Q: The target is a lipocalin family protein from Flavobacteriaceae: MRKTFTYFFALFFLFISCSTDSETPEENPEDTVSLIGTWYFILYLDDEGEEPATECDGKDYLTFKEDGSFDYGYHYIVGQECENTGGNQTGAWSYITDKVIELDYGNNDTYEVPFSIEDNVLTLTLDEGEGEYQEKYEKEE

The starting nanobody is: QVQLQESGGGLVQPGGSLRLSCAASGTNILVNTMGWYRQAPGKERELVASIRTRDRPKYAESVEGRFTISRDNVKNTLYLQMNSLKPEDTAMYYCRDFVHESWGQGTQVTVSS

Computed backbone of the complex, before any changes:
């Protein structure tokens, strides 16, 4: 009898045990700050320079949730009041890599966004066809 | 499907004003960069103004100080307020959704005495 049984199950079982170590949950030991949570806008940066958040648009937020949803909201001066125009909205997110997320705002508004987190500051790098720019957010609390 | 519908063009004398509108559907203009382009006969389409999230506008040098891009988040509508119009502003004006690379059909602006 030649081939059938033997070698592959035993080796495959051992390799399955070894390869389950590559199931690494996306834990990132160097990254002490998780993306999960609420982040407030603090800075816009493009090829023309930096623009810090105003008191009003500094209330703009992103909330990333473990279920793969994210909430977001934008704030604008209406008259003399800062208002959350358009209300709070919900999209979907996921990791593409450990340095790139996908943000899906619905209606085919999907973005692949390079990101980094350093000292409670989230940086998103965006390019919608008009050139690259960055938005920085500070984690709540 | 993204749909963009421009309106508000017309004939106006030099120094006059017009307000263009772009009604959008199938896209959320709150989060998407939107813009206005124009094309005069025999010329390439050129960017006039764009607006990013948080109402961050950019303008072509030739229109800065005279044109204002804005949007109404409730109506999902993009605007271009054009003041102090000059004959060289005569063109077909197009709304664009940069994210979906979508265009409207255009609206004609003619500045002539």
């Amino acid at each position: 009898m030649r081939k059938t049984f033997t070698y592959f199950f035993a080796l495959f079982f051992l390799f399955i045990s070894c390869s389950t170590d590559s199931e690494t949950p996306e834990e990132n030991p160097e990254d002490t700050v998780s993306l999960i949570g609420t982040w407030y806008f603090i800075l816009y940066l493009d090829d023309e320079g930096e623009e810090p958040a105003t008191e009003c648009d500094g209330k703009d937020y992103l909330t990333f949730k473990e279920d793969g949803s994210f909430d977001y909201g934008y704030h604008y001066i209406v008259g003399q009041e800062c208002e959350n125009t358009g209300g709070n909205q919900t999209g979907a997110w996921s990791y593409i890599t450990d340095k790139v997320i996908e943000l899906d705002y619905g209606n085919n508004d999907t973005y692949e966004v390079p990101f980094s987190i350093e000292d409670n500051v989230l940086t998103l790098t965006l390019d919608e066809g008009e050139g690259e720019y960055q938005e920085k957010y500070e984690k709540e609390e | 499907q993204v749909q963009l519908q421009e309106s508000g063009g017309g004939l106006v004398q030099p120094g006059g004003s017009l307000r263009l509108s772009c009604a959008a559907s199938g896209t959320n203009i709150l989060v998407n960069t939107m813009g206005w382009y124009r094309q005069a006969p025999g010329k390439e389409r050129e960017l006039v103004a764009s607006i990013r999230t948080r109402d961050r506008p950019k303008y072509a040098e030739s229109v800065e100080g005279r044109f204002t891009i804005s949007r109404d988040n409730v109506k999902n509508t993009l605007y271009l307020q054009m003041n102090s119009l000059k004959p060289e502003d005569t063109a077909m004006y197009y709304c664009r959704d940069f994210v979906h690379e979508s265009w409207g059909q255009g609206t004609q602006v003619t500045v002539s005495s």

A: All structures and changes in binding here are predictions, not measurements.

Q: What does R54W in the binder's CDR2 do?

A: It ranks far lower than the start, which remains the current lead. Binder Arg54 forms salt bridges with target Asp60 and Glu135 and a hydrogen bond to Tyr137. With tryptophan, no reliable binding arrangement emerges. A bulky, mostly nonpolar ring probably suits this acidic patch poorly.

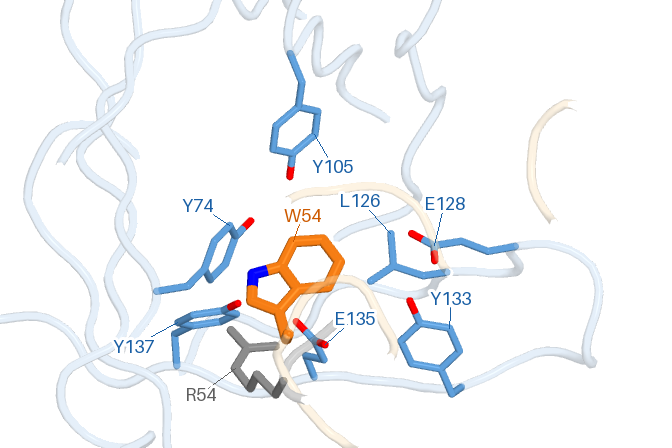
R54W near target Glu135 and Tyr137, with the old side chain gray, the new one orange and target residues blue. Dashes in these pictures mark polar contacts in a single prediction; some don't hold up in repeat predictions, and the text doesn't count them.

Q: What about T33V in CDR1?

A: Predicted binding is reduced. Binder Thr33 hydrogen-bonds to target Glu128 through both backbone and side chain, while the valine design cannot be placed with confidence. Valine has a similar shape, so the missing hydroxyl may be the cause.

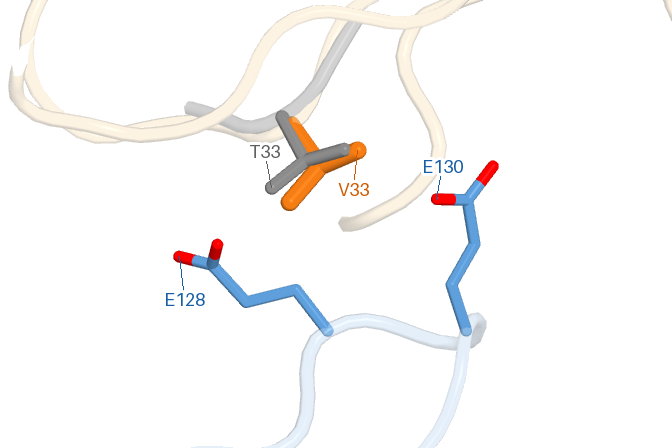
T33V beside target Glu128 and Glu130.

Q: And G26E and T27Y in CDR1, with D55N in CDR2?

A: Together they are expected to hurt. Binder Gly26 and Thr27 only graze the target, and their replacements find no lasting contact. Position 55 still rests against target Tyr76, but binder Asn28 loses its hydrogen bond to target Gln89, and binder Val31 loses packing. No single swap can be blamed.

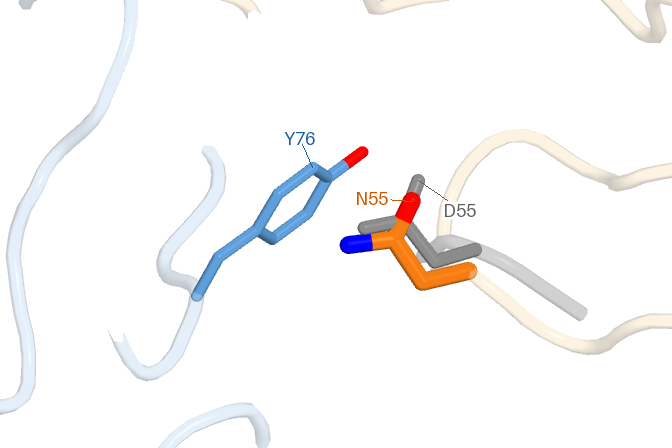
D55N beside target Tyr76.

Q: How does N28K in CDR1 fare?

A: It ranks higher and becomes the current lead. Like asparagine, binder Lys28 hydrogen-bonds to target Gln89 and, through its backbone, Asp109. It adds bonds to target Tyr72 and the Tyr105 backbone, probably thanks to its longer reach. Binder Gly26 and Thr27 also gain hydrogen bonds, although Val31 and Asn32 give up some contacts.

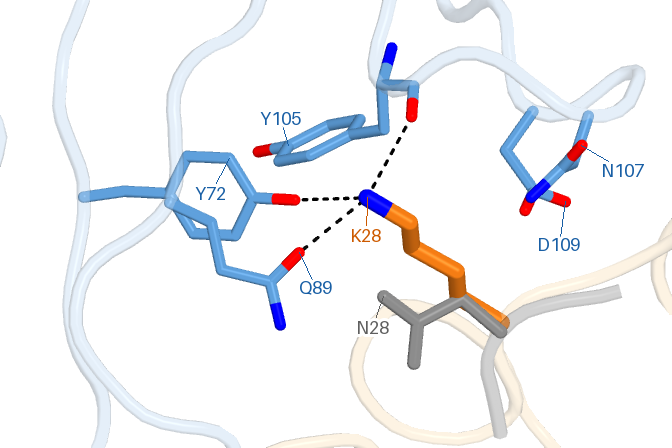
N28K among target Tyr72, Gln89, Tyr105 and Asp109.

Q: What happens with N32H in the same loop?

A: It is predicted to destabilize the complex. Binder Asn32 only brushes target Tyr111, whereas histidine packs against it and forms a hydrogen bond. Elsewhere, binder Gly26 and Asn73 lose contacts with target Asn108 and Thr85, while others appear. These mixed changes don't clearly explain the result.

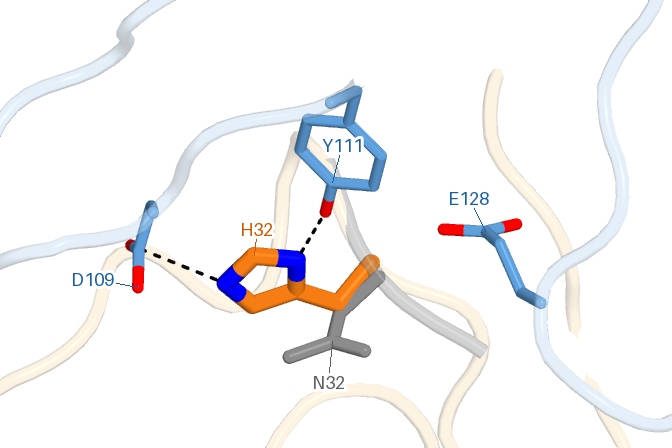
N32H near target Asp109, Tyr111 and Glu128.

Q: And L30I, also in CDR1?

A: Predicted binding is essentially unchanged, so the swap is not kept. Binder Leu30 lies against target Tyr74 and Tyr76. Isoleucine keeps only the Tyr74 contact, but binder Val31 now meets that ring too, perhaps compensating.

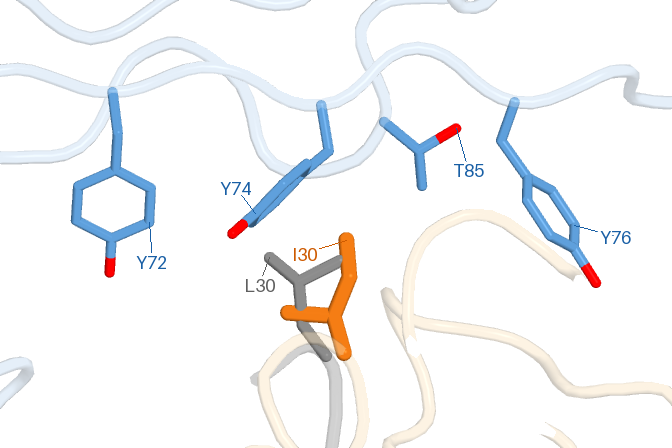
L30I beside target Tyr74 and Tyr76.

Q: What does T33Y in CDR1 do?

A: It ranks about level with the current lead, which stays. Binder Tyr33 packs against target Glu128 and Glu130 without threonine's hydrogen bond to Glu128. Binder Arg52 trades salt bridges with target Asp46 and Glu130 for one with Glu128. The new contacts may offset the losses.

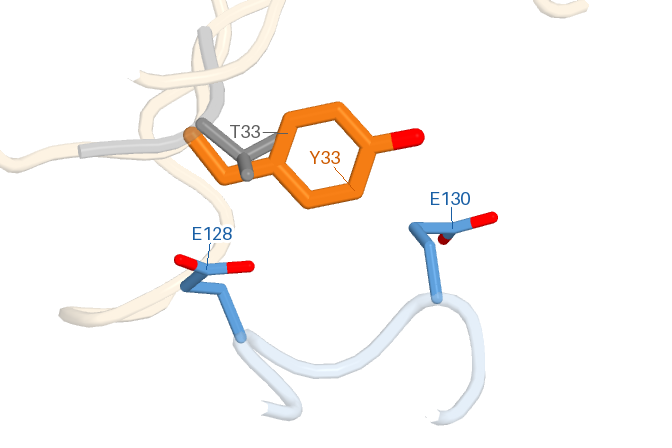
T33Y with target Glu128 and Glu130.

Q: How about G26S and T27H in CDR1, plus R56H in CDR2?

A: This design ranks lower. Binder Arg56 forms salt bridges with target Glu51 and Asp57, which histidine replaces with packing and a hydrogen bond at Glu51. Binder positions 26 and 27 lose their bonds to target Asn108 and Asp109, and binder Lys28 loses its side-chain bonds. Either loop could be responsible.

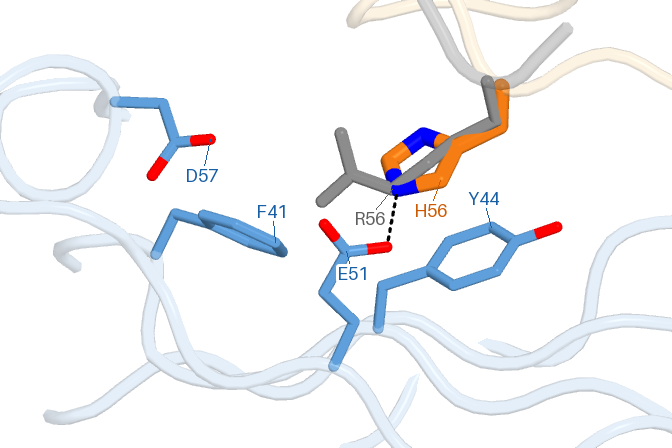
R56H near target Tyr44, Glu51 and Asp57.

Q: What about S50D in CDR2?

A: It is expected to hurt. Binder Ser50 hydrogen-bonds to target Glu130, whereas aspartate puts a negative charge beside that carboxylate. Binder Arg52 also loses its salt bridge there. Repulsion is the likely explanation.

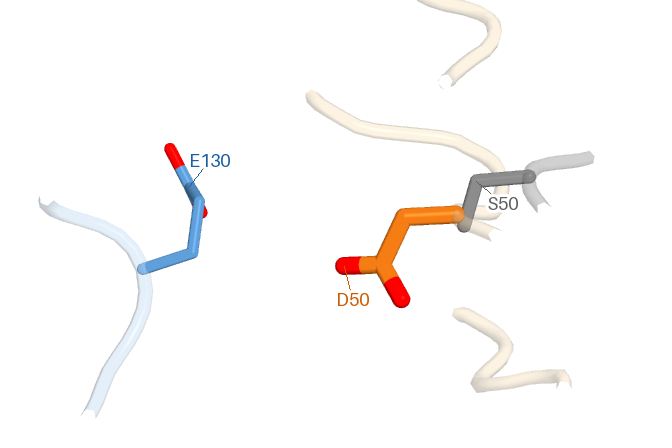
S50D beside target Glu130.

Q: And V99S in CDR3?

A: Predicted binding is improved, making this the current lead, with N28K retained. Binder Ser99 touches target Tyr111 and Glu128 just as valine does, so its own contacts don't explain the gain. A smaller side chain may let the interface settle differently: binder Asn32 and Thr53 gain hydrogen bonds to target Tyr111 and Glu135, respectively, though some CDR1 contacts go.

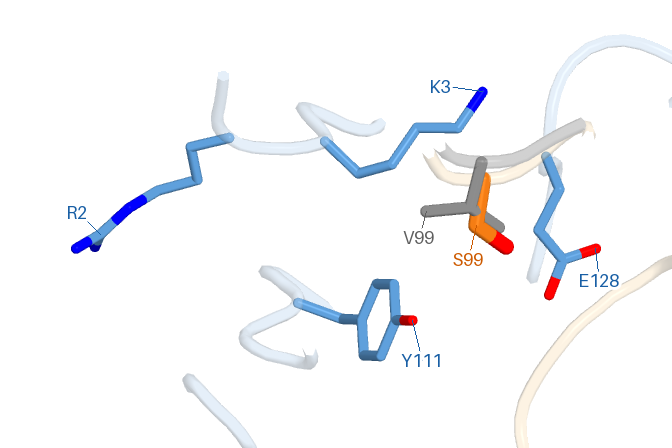
V99S near target Tyr111 and Glu128.

Q: What comes of combining L30I and N32H in CDR1 with R54H in CDR2?

A: The combination is predicted to stabilize the complex, and all three swaps join the current lead. Binder His54 lacks arginine's salt bridges but hydrogen-bonds to target Asp60 and Tyr137, nestling against Phe41, Tyr74 and Glu135. A compact polar ring plausibly suits this acidic, aromatic patch. Binder Ile30 keeps the contact with target Tyr74, and binder His32 packs against target Tyr111 where asparagine makes a hydrogen bond. Alone on an earlier lead, L30I is neutral and N32H ranks lower, but R54H is never isolated, so the credit belongs to the set.

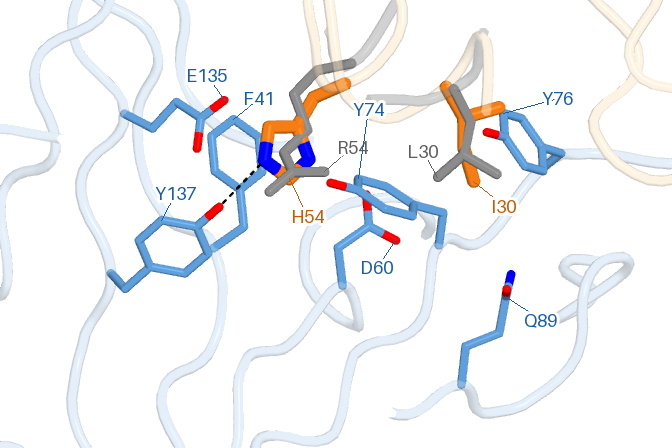
R54H and L30I among target Phe41, Asp60, Tyr74 and Tyr137.

Q: How does T27E in CDR1 fare?

A: It ranks lower. Binder Thr27 hydrogen-bonds to target Asp109, while glutamate brings a like charge up against it. Repulsion probably shifts the loop, since binder Gly26 and Lys28 also lose hydrogen bonds.

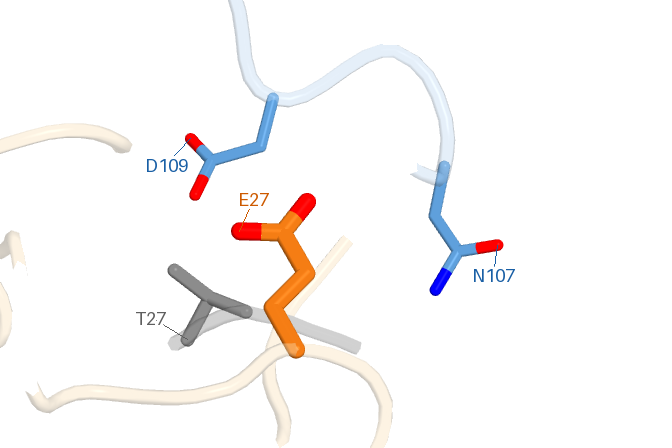
T27E beside target Asn107 and Asp109.

Q: What about R52P and R56E in CDR2, with R96P in CDR3?

A: Predicted binding is greatly reduced. Proline at binder position 52 still touches target Tyr44 but loses arginine's salt bridge to Asp46 and hydrogen bonds to Tyr44 and the Glu130 and Gly131 backbones. Binder Glu56 finds no stable partner where arginine pairs with target Glu51 and Asp57. Binder position 96 has no lasting contact either way, though proline could distort its loop. Losing positive charge against an acidic surface probably matters, but the swaps can't be separated.

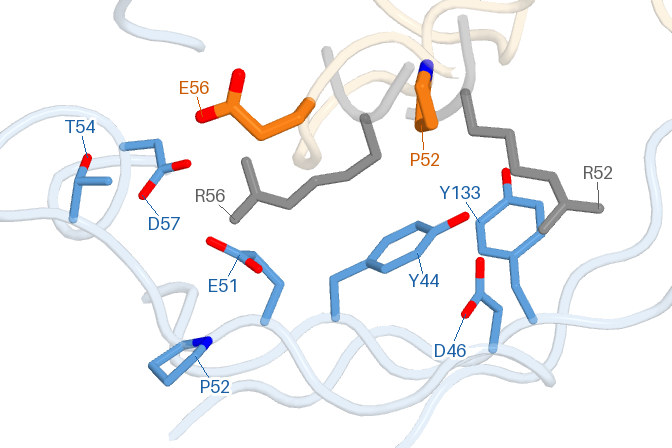
R52P and R56E near target Tyr44, Asp46, Glu51 and Asp57.

Q: And T53Y in CDR2?

A: It is expected to hurt badly. Binder Thr53 hydrogen-bonds to target Glu135, whereas tyrosine presses against target Tyr74, Leu126, Tyr133 and Glu135. Despite that packing, binder Thr33 and Arg52 lose hydrogen bonds, suggesting that the large ring pushes its neighbors out of place.

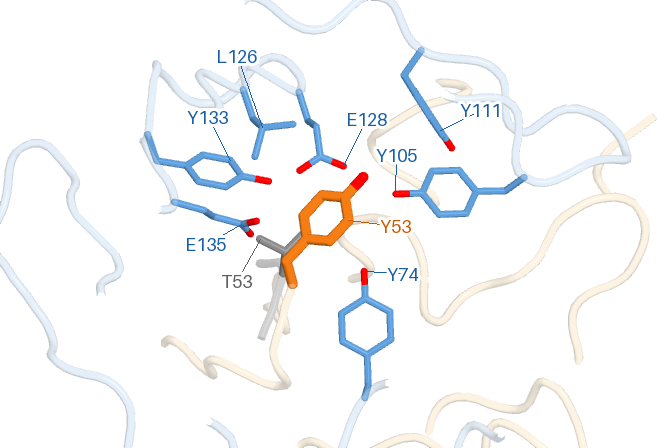
T53Y among target Tyr74, Leu126, Tyr133 and Glu135.

Q: What does S99Y in CDR3 do?

A: The design ranks lower, so serine stays. Binder Tyr99 keeps the contact with target Tyr111 and adds packing against Thr110 and a hydrogen bond to its backbone. These gains don't explain the drop, although serine outranking both valine and tyrosine suggests a preference for small size.

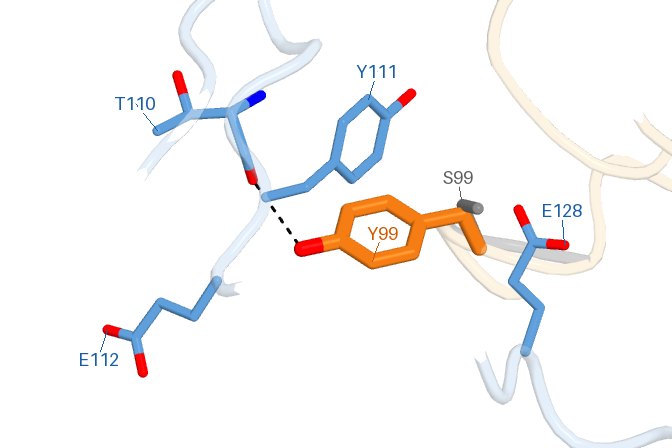
S99Y beside target Thr110 and Tyr111.

Q: Which design is best overall?

A: The one carrying N28K, L30I, N32H, R54H and V99S ranks far higher than the start, with a confidently predicted interface.

Its sequence is: QVQLQESGGGLVQPGGSLRLSCAASGTKIIVHTMGWYRQAPGKERELVASIRTHDRPKYAESVEGRFTISRDNVKNTLYLQMNSLKPEDTAMYYCRDFSHESWGQGTQVTVSS

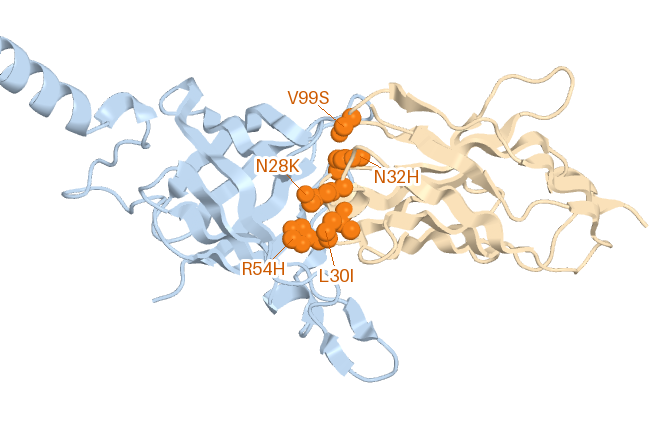
The whole final complex, with the target pale blue, the binder pale orange and side chains that differ from the start as orange spheres.

Q: What does this target want from a binder?

A: The predictions favor positive and hydrogen-bonding side chains against its acidic, tyrosine-rich surface. In the binder's CDR2, Arg52, Arg56 and Lys58 supply salt bridges, Thr53 offers a small hydroxyl-bearing side chain, and position 54 suits a polar residue such as histidine or arginine.

In CDR1, they favor the long Lys28 reaching the backbone of target Tyr105, and threonines at 27 and 33 bonding to target Asp109 and Glu128, though tyrosine is tolerated at 33. Binder Ile30, Val31 and His32 provide packing against target tyrosines. In CDR3, a small Ser99 is preferred, flanked by Phe98 and His100, which touch target Glu130 and Asn108.

The predictions disfavor acidic side chains at binder positions 27 and 50, large aromatics at 53, 54 and 99, valine at 33, and the combinations that remove Arg52 or Arg56. Extra contacts at one position do not guarantee a higher rank, especially when neighboring hydrogen bonds are lost.